# Refining a helical minibinder against the 13 kDa ribonucleoprotein-associated protein

Target, the eukaryotic 13 kDa ribonucleoprotein-associated protein: MSAPNPKAFPLADAALTQQILDVVQQAANLRQLKKGANEATKTLNRGISEFIIMAADCEPIEILLHLPLLCEDKNVPYVFVPSRVALGRACGVSRPVIAASITTNDASAIKTQIYAVKDKIETLLI

Starting binder, 80 residues long: DEEEEEEELSEEDREDLEELLDDLKYAYRVAEKYLERTDDPERRERLEEYKEALEDMIEYLQENPDESGAEIIEAYASSR

In silico complex, binder last:
């Protein structure tokens, strides 16, 4: 098992990771999810992202590093989870996913769950 | 063999590579902007590390678009 890349900051602990992946799966079912680093980038540029999830075991991780910087520029929370395979599974696909974006929907059935995760992520970012 | 005929990327992969390169270059400029505005030593160190990593990846992708780029670009792009 590879150790997490130190550039994958902040890294969610196991409990937060599971909470994040549960929200990702529900968002995918509600079509509130964009998967892929290029799609995540587009949601940030369009101002429709609630928060960004990335995978710490992405190799090379450098293809993700614009996302933390863009998120800080757009004031959007972001977090790494340990496994791209697990993130892909949560997104409802059978391949690894290295990044995903939860998109804004004021009428969302999971709005409370999304905001609870955002609050926890924000404490990691300081 | 480095002298083998260079494989060409598909048109879709070339567009995705260009998008990735644009995103990396933009992030480099964002890192420069924040380095001008922050005094926090830990954050400055992280920004410098990100900036260096972005430069290396931009150079790598520009020099190796066909050989190593297809797998990287597939991971970068949304699922198709």
């Amino acid at each position: 098992m590879s150790a997490p890349n130190p550039k994958a900051f902040p890294l969610a602990d196991a409990a937060l990771t599971q909470q994040i992946l549960d929200v990702v799966q529900q968002a995918a079912n509600l079509r509130q999810l964009k998967k892929g680093a290029n799609e995540a980038t587009k949601t940030l540029n369009r101002g429709i992202s609630e928060f960004i999830i990335m995978a710490a075991d992405c190799e090379p991780i450098e293809i993700l590093l614009h996302l933390p910087l863009l998120c800080e520029d757009k004031n959007v929370p972001y977090v790494f989870v340990p496994s791209r395979v697990a993130l892909g599974r949560a997104c409802g696909v059978s391949r690894p996913v290295i990044a995903a974006s939860i998109t804004t929907n004021d009428a969302s059935a999971i709005k409370t769950q999304i905001y609870a995760v955002k609050d926890k992520i924000e404490t990691l970012l300081i | 063999d480095e002298e083998e005929e260079e494989e060409e990327l598909s048109e879709e992969d070339r567009e995705d590579l260009e998008e990735l390169l644009d995103d990396l270059k933009y992030a480099y400029r964002v890192a420069e902007k924040y380095l001008e505005r922050t005094d926090d030593p830990e954050r400055r160190e992280r920004l410098e590390e990100y900036k260096e990593a972005l430069e290396d990846m931009i150079e790598y992708l520009q020099e190796n678009p066909d050989e190593s780029g297809a797998e990287i670009i597939e991971a970068y792009a949304s699922s198709r």

The site centred on a target helix that presented the nonpolar I63, L65, P68, L69 and L70 around H66, with acidic E62 at one end and E72 and D73 at the other. Target K7 and F9 lay on one flank, and A37, N38 and T41 on the other. The binder covered the central patch mainly with helices 1 and 2, while helix 3 reached target A37 and N38.

All structures and binding effects described here were computed rather than measured. Each trial introduced mutations into the incumbent, the best binder so far, and was compared with it.

## Trial 1: V30I/S78G/R80Q

Binder V30, in helix 1, rested against target L69, while S78 and R80 in the binder's tail only grazed the region around target R95. The variant ranked better and became the incumbent. I30 kept target L69 and also reached L70 and D73. Its extra methyl group plausibly improved the fit, although the tail mutations, whose contacts stayed faint, may have contributed.

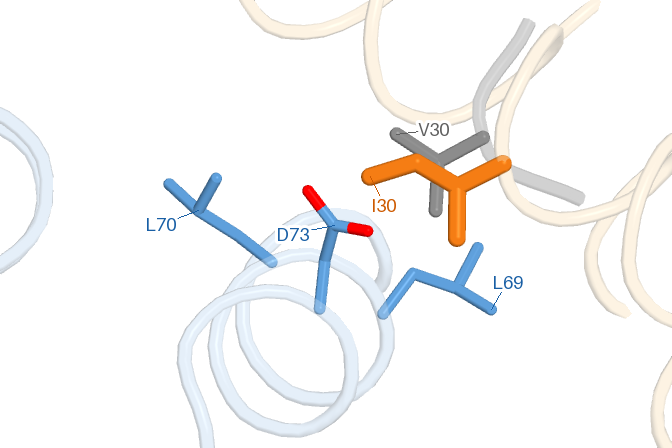
V30I beside target L69, L70 and D73, with the old side chain gray, the new one orange and target residues blue. Each close-up shows one of several predicted models, with close polar atoms joined by dashes; the text counts only contacts that most of the models share.

## Trial 2: E74G/Y76T

In binder helix 3, E74 had no lasting contact, whereas Y76 lay against target A37, N38 and H66 and hydrogen-bonded to T41 and the N38 backbone. The ranking hardly moved, and the incumbent stayed. T76 made backbone hydrogen bonds to target A37 and N38. Such bonds need no aromatic ring, which may explain the tolerance.

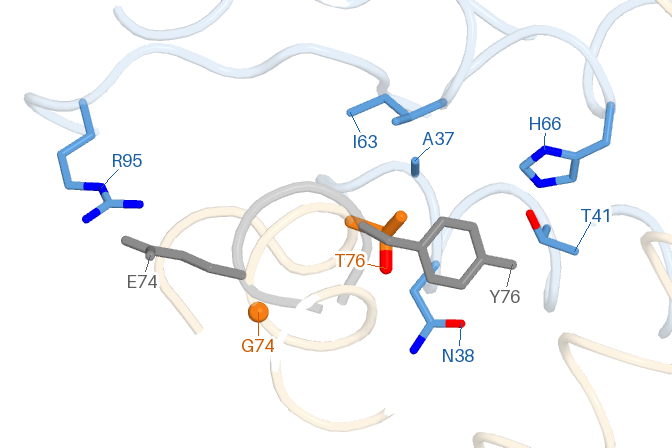
E74G/Y76T, shown with target A37, N38, T41 and H66.

## Trial 3: A27M

The methyl group of binder A27, in helix 1, sat against target H66 and L69. Computed binding went down sharply, and the mutation was discarded. The variant could not be placed reliably on the target. Methionine probably needed more room than this close approach of two helices allowed.

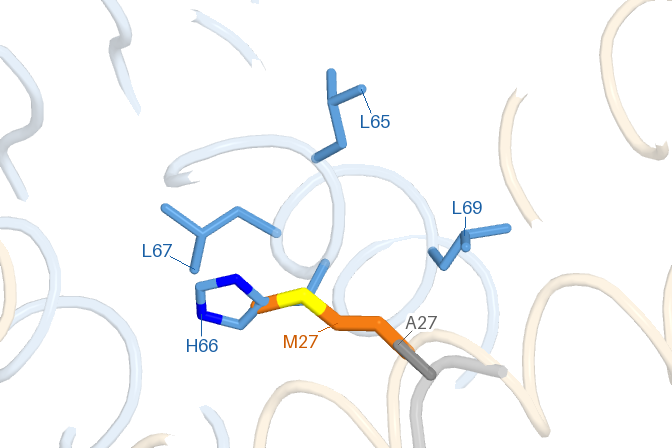
A27M laid onto the incumbent's pose, beside target L65, H66, L67 and L69.

## Trial 4: D23Q/Q80M

Binder D23, in helix 1, touched target T41, and the binder's terminal Q80 brushed target K35, G36, R95 and P96. The prediction came out about level, so neither mutation was kept. Q23 still met target T41, suggesting that this contact needed no negative charge, and M80 only skimmed target G36.

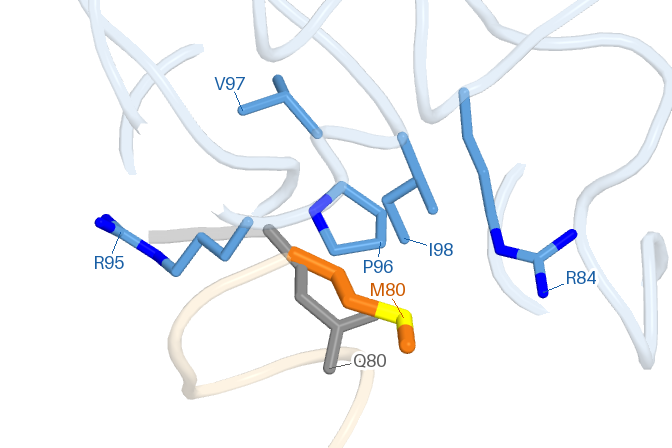
Q80M near target R95, P96, V97 and I98.

## Trial 5: D23Y/L24Q/A27W

Along binder helix 1, D23 contacted target T41, L24 met target H66, and A27 faced target H66 and L69. This combination ranked far worse and was dropped. No dependable model of the complex emerged. Crowding by tryptophan would agree with the A27M result, but the other two mutations could also have done harm.

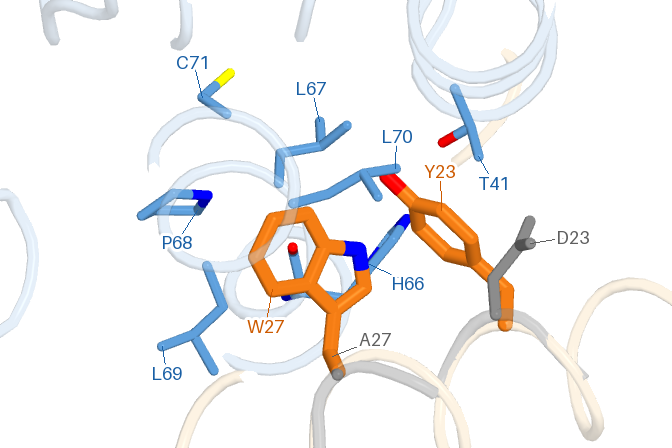
D23Y/A27W superimposed on the incumbent's pose, with target T41, H66, L69 and L70.

## Trial 6: I30L/R46Y/Y50F

Binder I30 covered target L69, L70 and D73. In binder helix 2, R46 leaned on target F9, while Y50 contacted target K7, L65, P68 and L69 and hydrogen-bonded to the K7 backbone. The variant came out far behind in the prediction and was rejected. Its placement was too uncertain to assign contacts. Phenylalanine lacks tyrosine's hydrogen-bonding hydroxyl, one possible cause among three simultaneous changes.

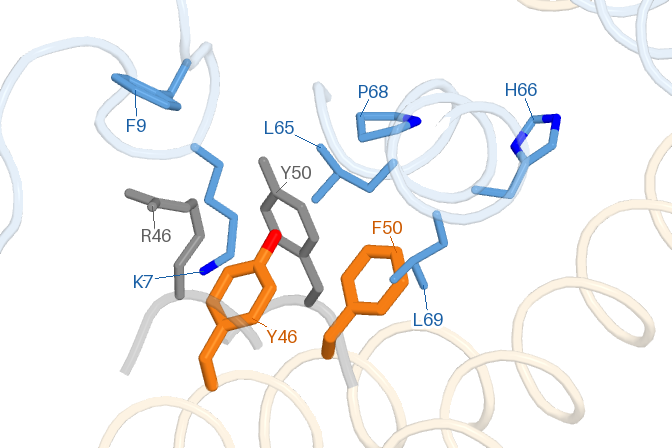
R46Y/Y50F with target K7, F9, L65, P68 and L69.

## Trial 7: K33Q/Y76T/Q80N

Binder K33, in helix 1, formed a salt bridge with target D73. The binder's Y76 lay on target A37, N38 and H66, and its Q80 made only glancing contacts. Computed binding was essentially unchanged, leaving the incumbent in place. Q33 lost the bridge, while T76 bonded to the target backbone and touched target I63, as binder M57 and I72 now did too. Either the bridge mattered little or such gains offset it.

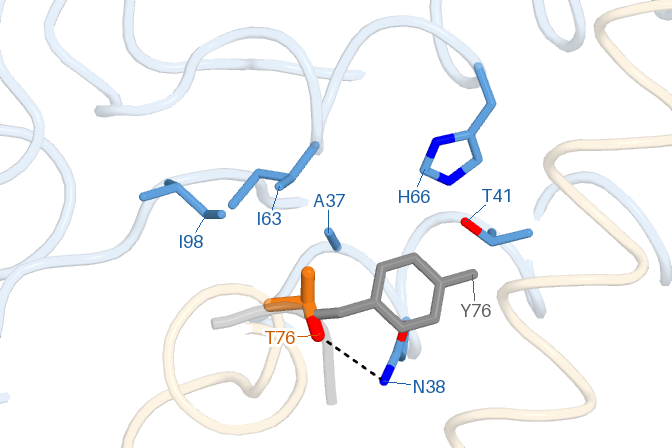
Y76T among target A37, N38, T41, I63 and H66.

## Trial 8: E19D/Y34W

Toward opposite ends of binder helix 1, E19 lightly touched target N38 and K42, and Y34 rested on target E72. The variant ranked about the same and was not adopted. D19 just reached target N38, and W34 merely grazed target E72 and D73. The larger ring apparently found little to cover at this acidic edge.

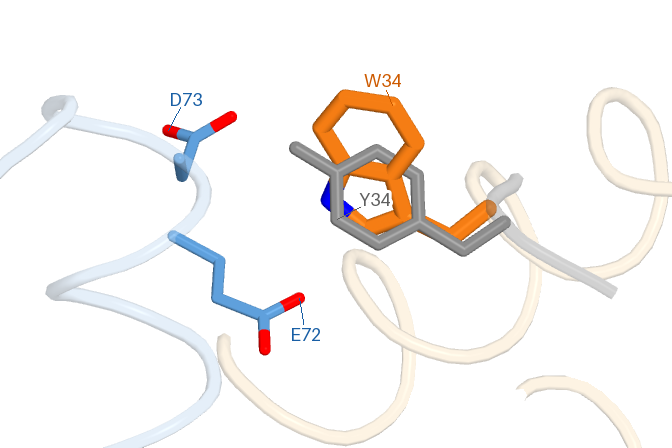
Y34W next to target E72 and D73.

## Trial 9: Y50R

Binder Y50 lay across target K7, L65, P68 and L69, hydrogen-bonding to the K7 backbone. With arginine there, computed binding went up, giving a new incumbent. R50 retained target P68 and L69, formed a salt bridge with E72, and hydrogen-bonded to Y78 and the F9 backbone. Arginine seemed to suit this mixed surface, laying its hydrocarbon stem on nonpolar residues and offering its charged tip to polar partners.

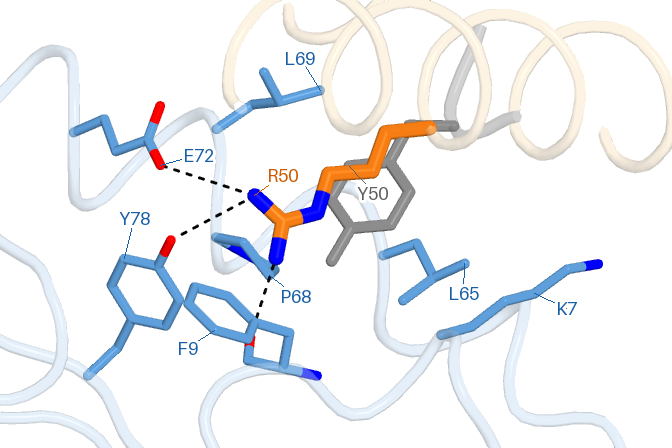
Y50R amid target K7, F9, P68, L69, E72 and Y78.

## Trial 10: R50Q

Binder R50 now linked target F9, P68, L69, E72 and Y78. Glutamine ranked worse, so arginine remained. Q50 kept only target L69, and contacts elsewhere with target T41 and H66 disappeared. Shorter and uncharged, glutamine probably could not span the same polar network.

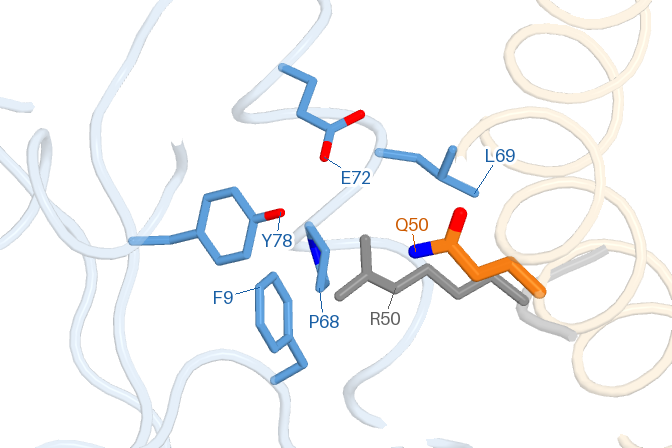
R50Q with target F9, P68, L69, E72 and Y78.

## Trial 11: E19T/I30F

Binder E19 skirted target N38 and K42, while binder I30 fitted against target L69, L70 and D73. The pair came out behind in the prediction and was set aside. T19 remained peripheral. F30 exchanged target L70 for E72, and binder K33 and Y34 lost their interactions with target D73. The bulky ring may have displaced these neighbours.

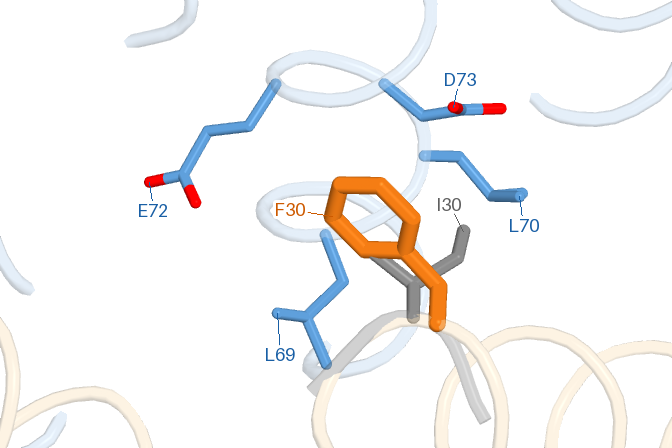
I30F against target L69, L70, E72 and D73.

## Trial 12: D16S/A31V/A77V

Binder A31, in helix 1, touched target L69; binder D16 and A77, in helices 1 and 3, scarcely reached target N38. Computed binding went down, and the incumbent held. V31 and V77 kept the same partners, S16 had none, and binder Y34 no longer rested on target D73. These small shifts did not clearly explain the result, though valine generally suits helices less well than alanine.

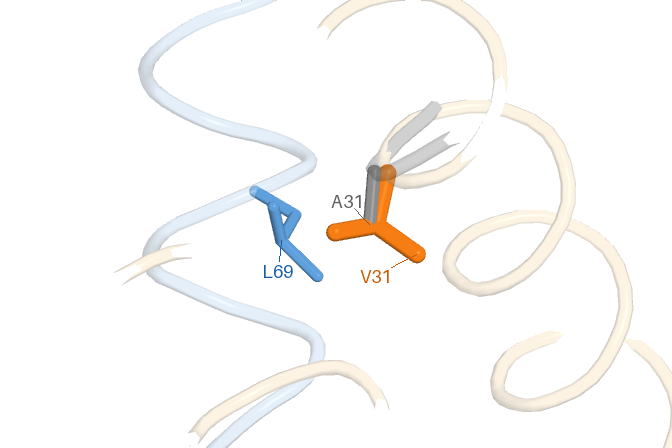
A31V beside target L69.

## Trial 13: A27I/L47F/A77K

Binder A27 nestled against target H66 and L69. Binder L47, in helix 2, and A77 had marginal contacts with target L69 and N38, respectively. The variant ranked far worse and was discarded. I27 kept both partners, F47 engaged target L69 and E72, and K77 stayed marginal. However, binder I30 lost target L69 and L70, and binder K33 lost its salt bridge. Added bulk around target L69 probably wedged helix 1 away, consistent with the earlier enlargements at position 27.

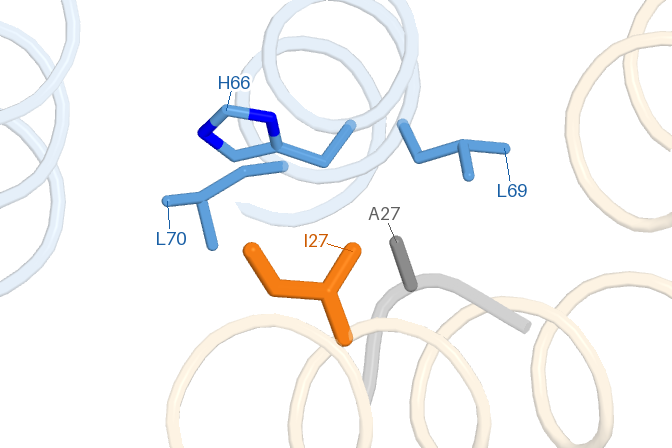
A27I facing target H66, L69 and L70.

## Trial 14: M57W/A77N

Binder M57, in helix 2, stretched over target P60, E62 and I63, and binder A77 brushed target N38. The prediction put this variant behind the incumbent, which was retained. W57 kept target E62 and I63, and N77 made only faint contacts. Binder R50 lost target L69, and binder Y34 its hydrogen bond to target D73, hinting that the rigid indole shifted the interface.

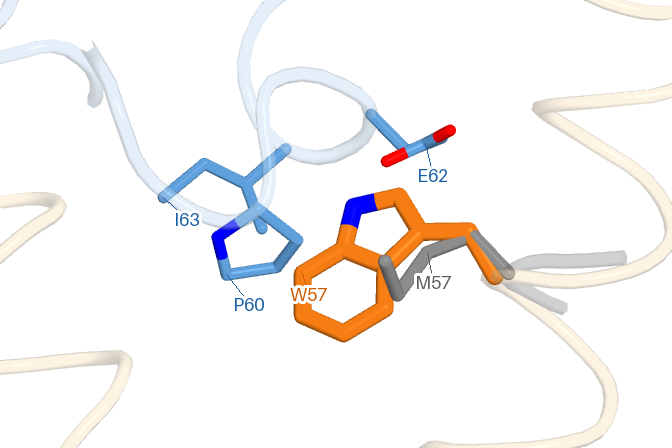
M57W with target P60, E62 and I63.

## Trial 15: R50Q/L54M/M57V

Along binder helix 2, R50 held its polar network, L54 touched target H66, and M57 covered target P60, E62 and I63. Computed binding fell, and none of the mutations was kept. Q50 again contacted only target L69, M54 added that same leucine, and V57 lost target P60. Since R50Q alone had ranked worse, it was a likely contributor, despite a new salt bridge from binder E19 to target K42.

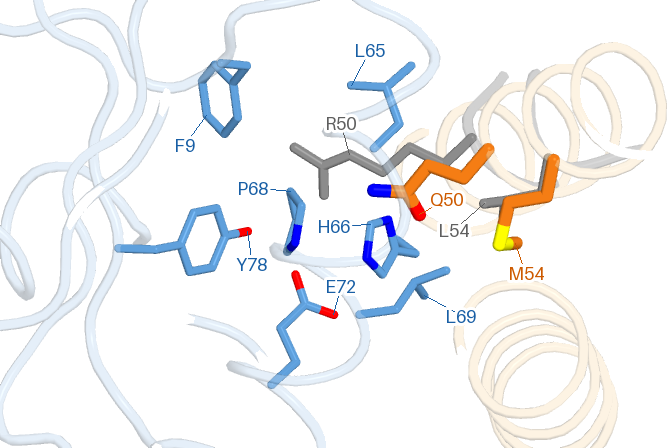
R50Q/L54M near target F9, H66, L69, E72 and Y78.

## Trial 16: K25R/Y26Q

In binder helix 1, K25 had no persistent partner on the target, and Y26 lay against target L70. This pair came out ahead in the prediction and was carried forward. R25 likewise made no lasting contact, and Q26 only grazed target N45 and L70. The contacts did not explain the gain.

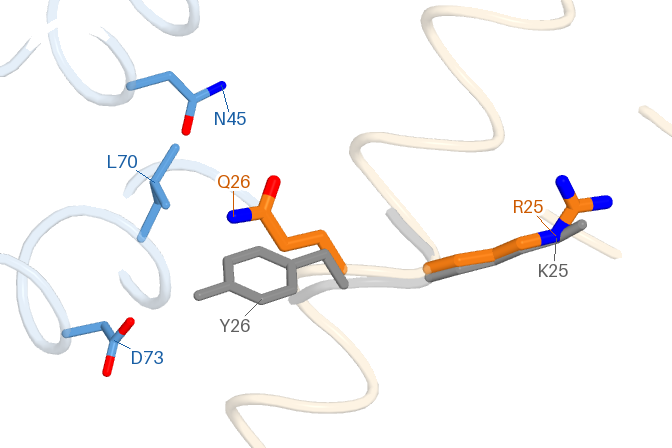
K25R/Y26Q, shown with target N45, L70 and D73.

## Trial 17: R46Y/L54D/S79A

Binder R46 and L54 rested on target F9 and H66, respectively, while S79 in the tail skimmed target K35, G36, R95 and V97. Computed binding dropped steeply, so the incumbent stood. Y46 left target F9, D54 had no stable contact, and A79 stayed peripheral. Binder A27 and A31 also lost target L69, and binder R50 its bond to target F9. Burying a charge in place of leucine was probably costly, though R46Y, also present in trial 6, may have shared the blame.

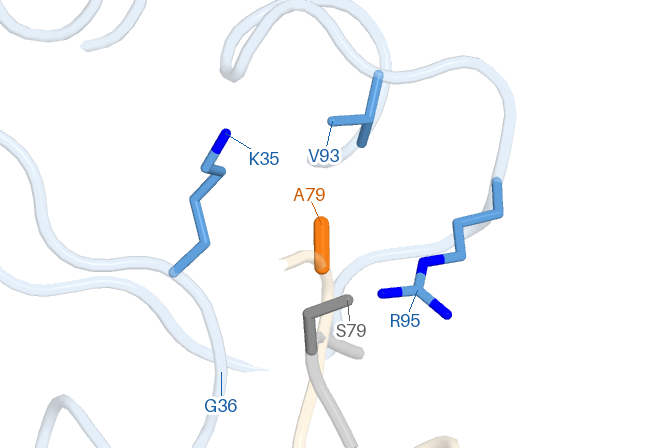
S79A near target K35, G36, V93 and R95.

## Trial 18: A53G/M57I/A75L

In binder helix 2, A53 lightly touched target K7, E62 and L65, and M57 covered target P60, E62 and I63. Binder A75, in helix 3, just reached target I63 and I98. The variant ranked better and replaced the incumbent. L75 settled against target I98, G53 remained marginal, and I57 kept only target E62. Binder L20, E49 and L54 gained target I63, K7 and L65, respectively, while binder Y76 lost a hydrogen bond to target H66. Broader nonpolar contact plausibly helped, but no single mutation could be credited.

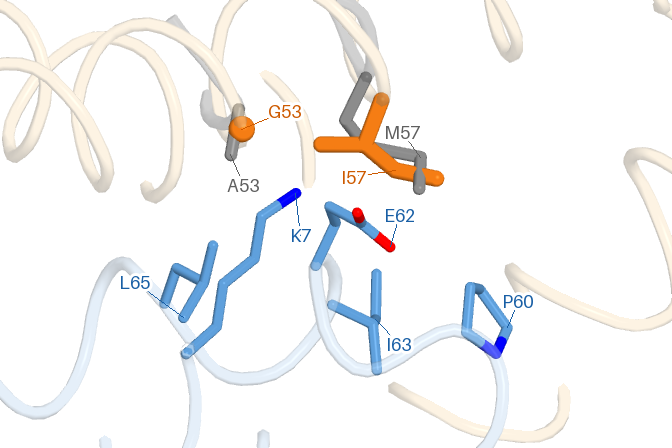
A53G/M57I beside target K7, P60, E62, I63 and L65.

## The final design and what the target wants

The best design overall came from trial 18: DEEEEEEELSEEDREDLEELLDDLRQAYRIAEKYLERTDDPERRERLEERKEGLEDIIEYLQENPDESGAEIIELYAGSQ

It carried K25R/Y26Q/V30I/Y50R/A53G/M57I/A75L/S78G/R80Q and ranked far better than the starting binder, with a confidently predicted interface.

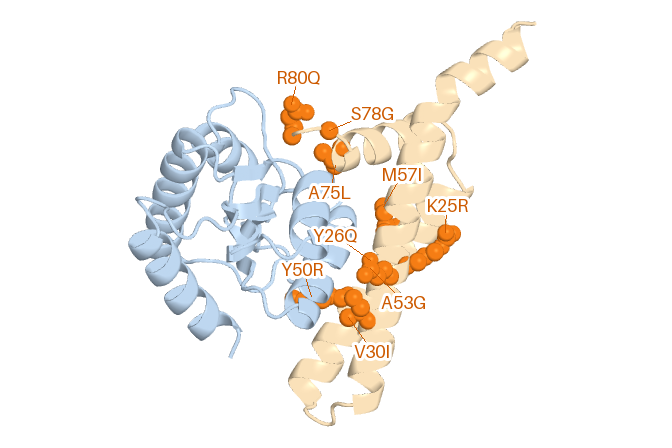
The final complex, with the target pale blue, the binder pale orange and side chains that differ from the start as orange spheres.

The predictions favor a closely fitted nonpolar core, in which binder L20, L24, A27, I30, A31, L54 and I72 cover the target helix from I63 to L70. Small size appears most important at binder position 27. Alanine at 31, isoleucine at 30 and leucine at 54 are also favored, although they were tested only in combinations. The clearest polar preference is arginine at binder position 50, which joins target E72, Y78 and the F9 backbone while lying over P68 and L69.

Around this core, binder R46 meets target F9, binder L75 meets target I98, and the backbone at binder position 76 bonds to target N38. Binder positions 23, 33, 34, 76 and 80 each accepted a substitution with little predicted change. The predictions argue against enlarging binder A27, crowding target L69 with bulky side chains, or shortening binder R50 to glutamine. Less certainly, they also disfavor tyrosine at binder position 46, a negative charge at 54 and tryptophan at 57.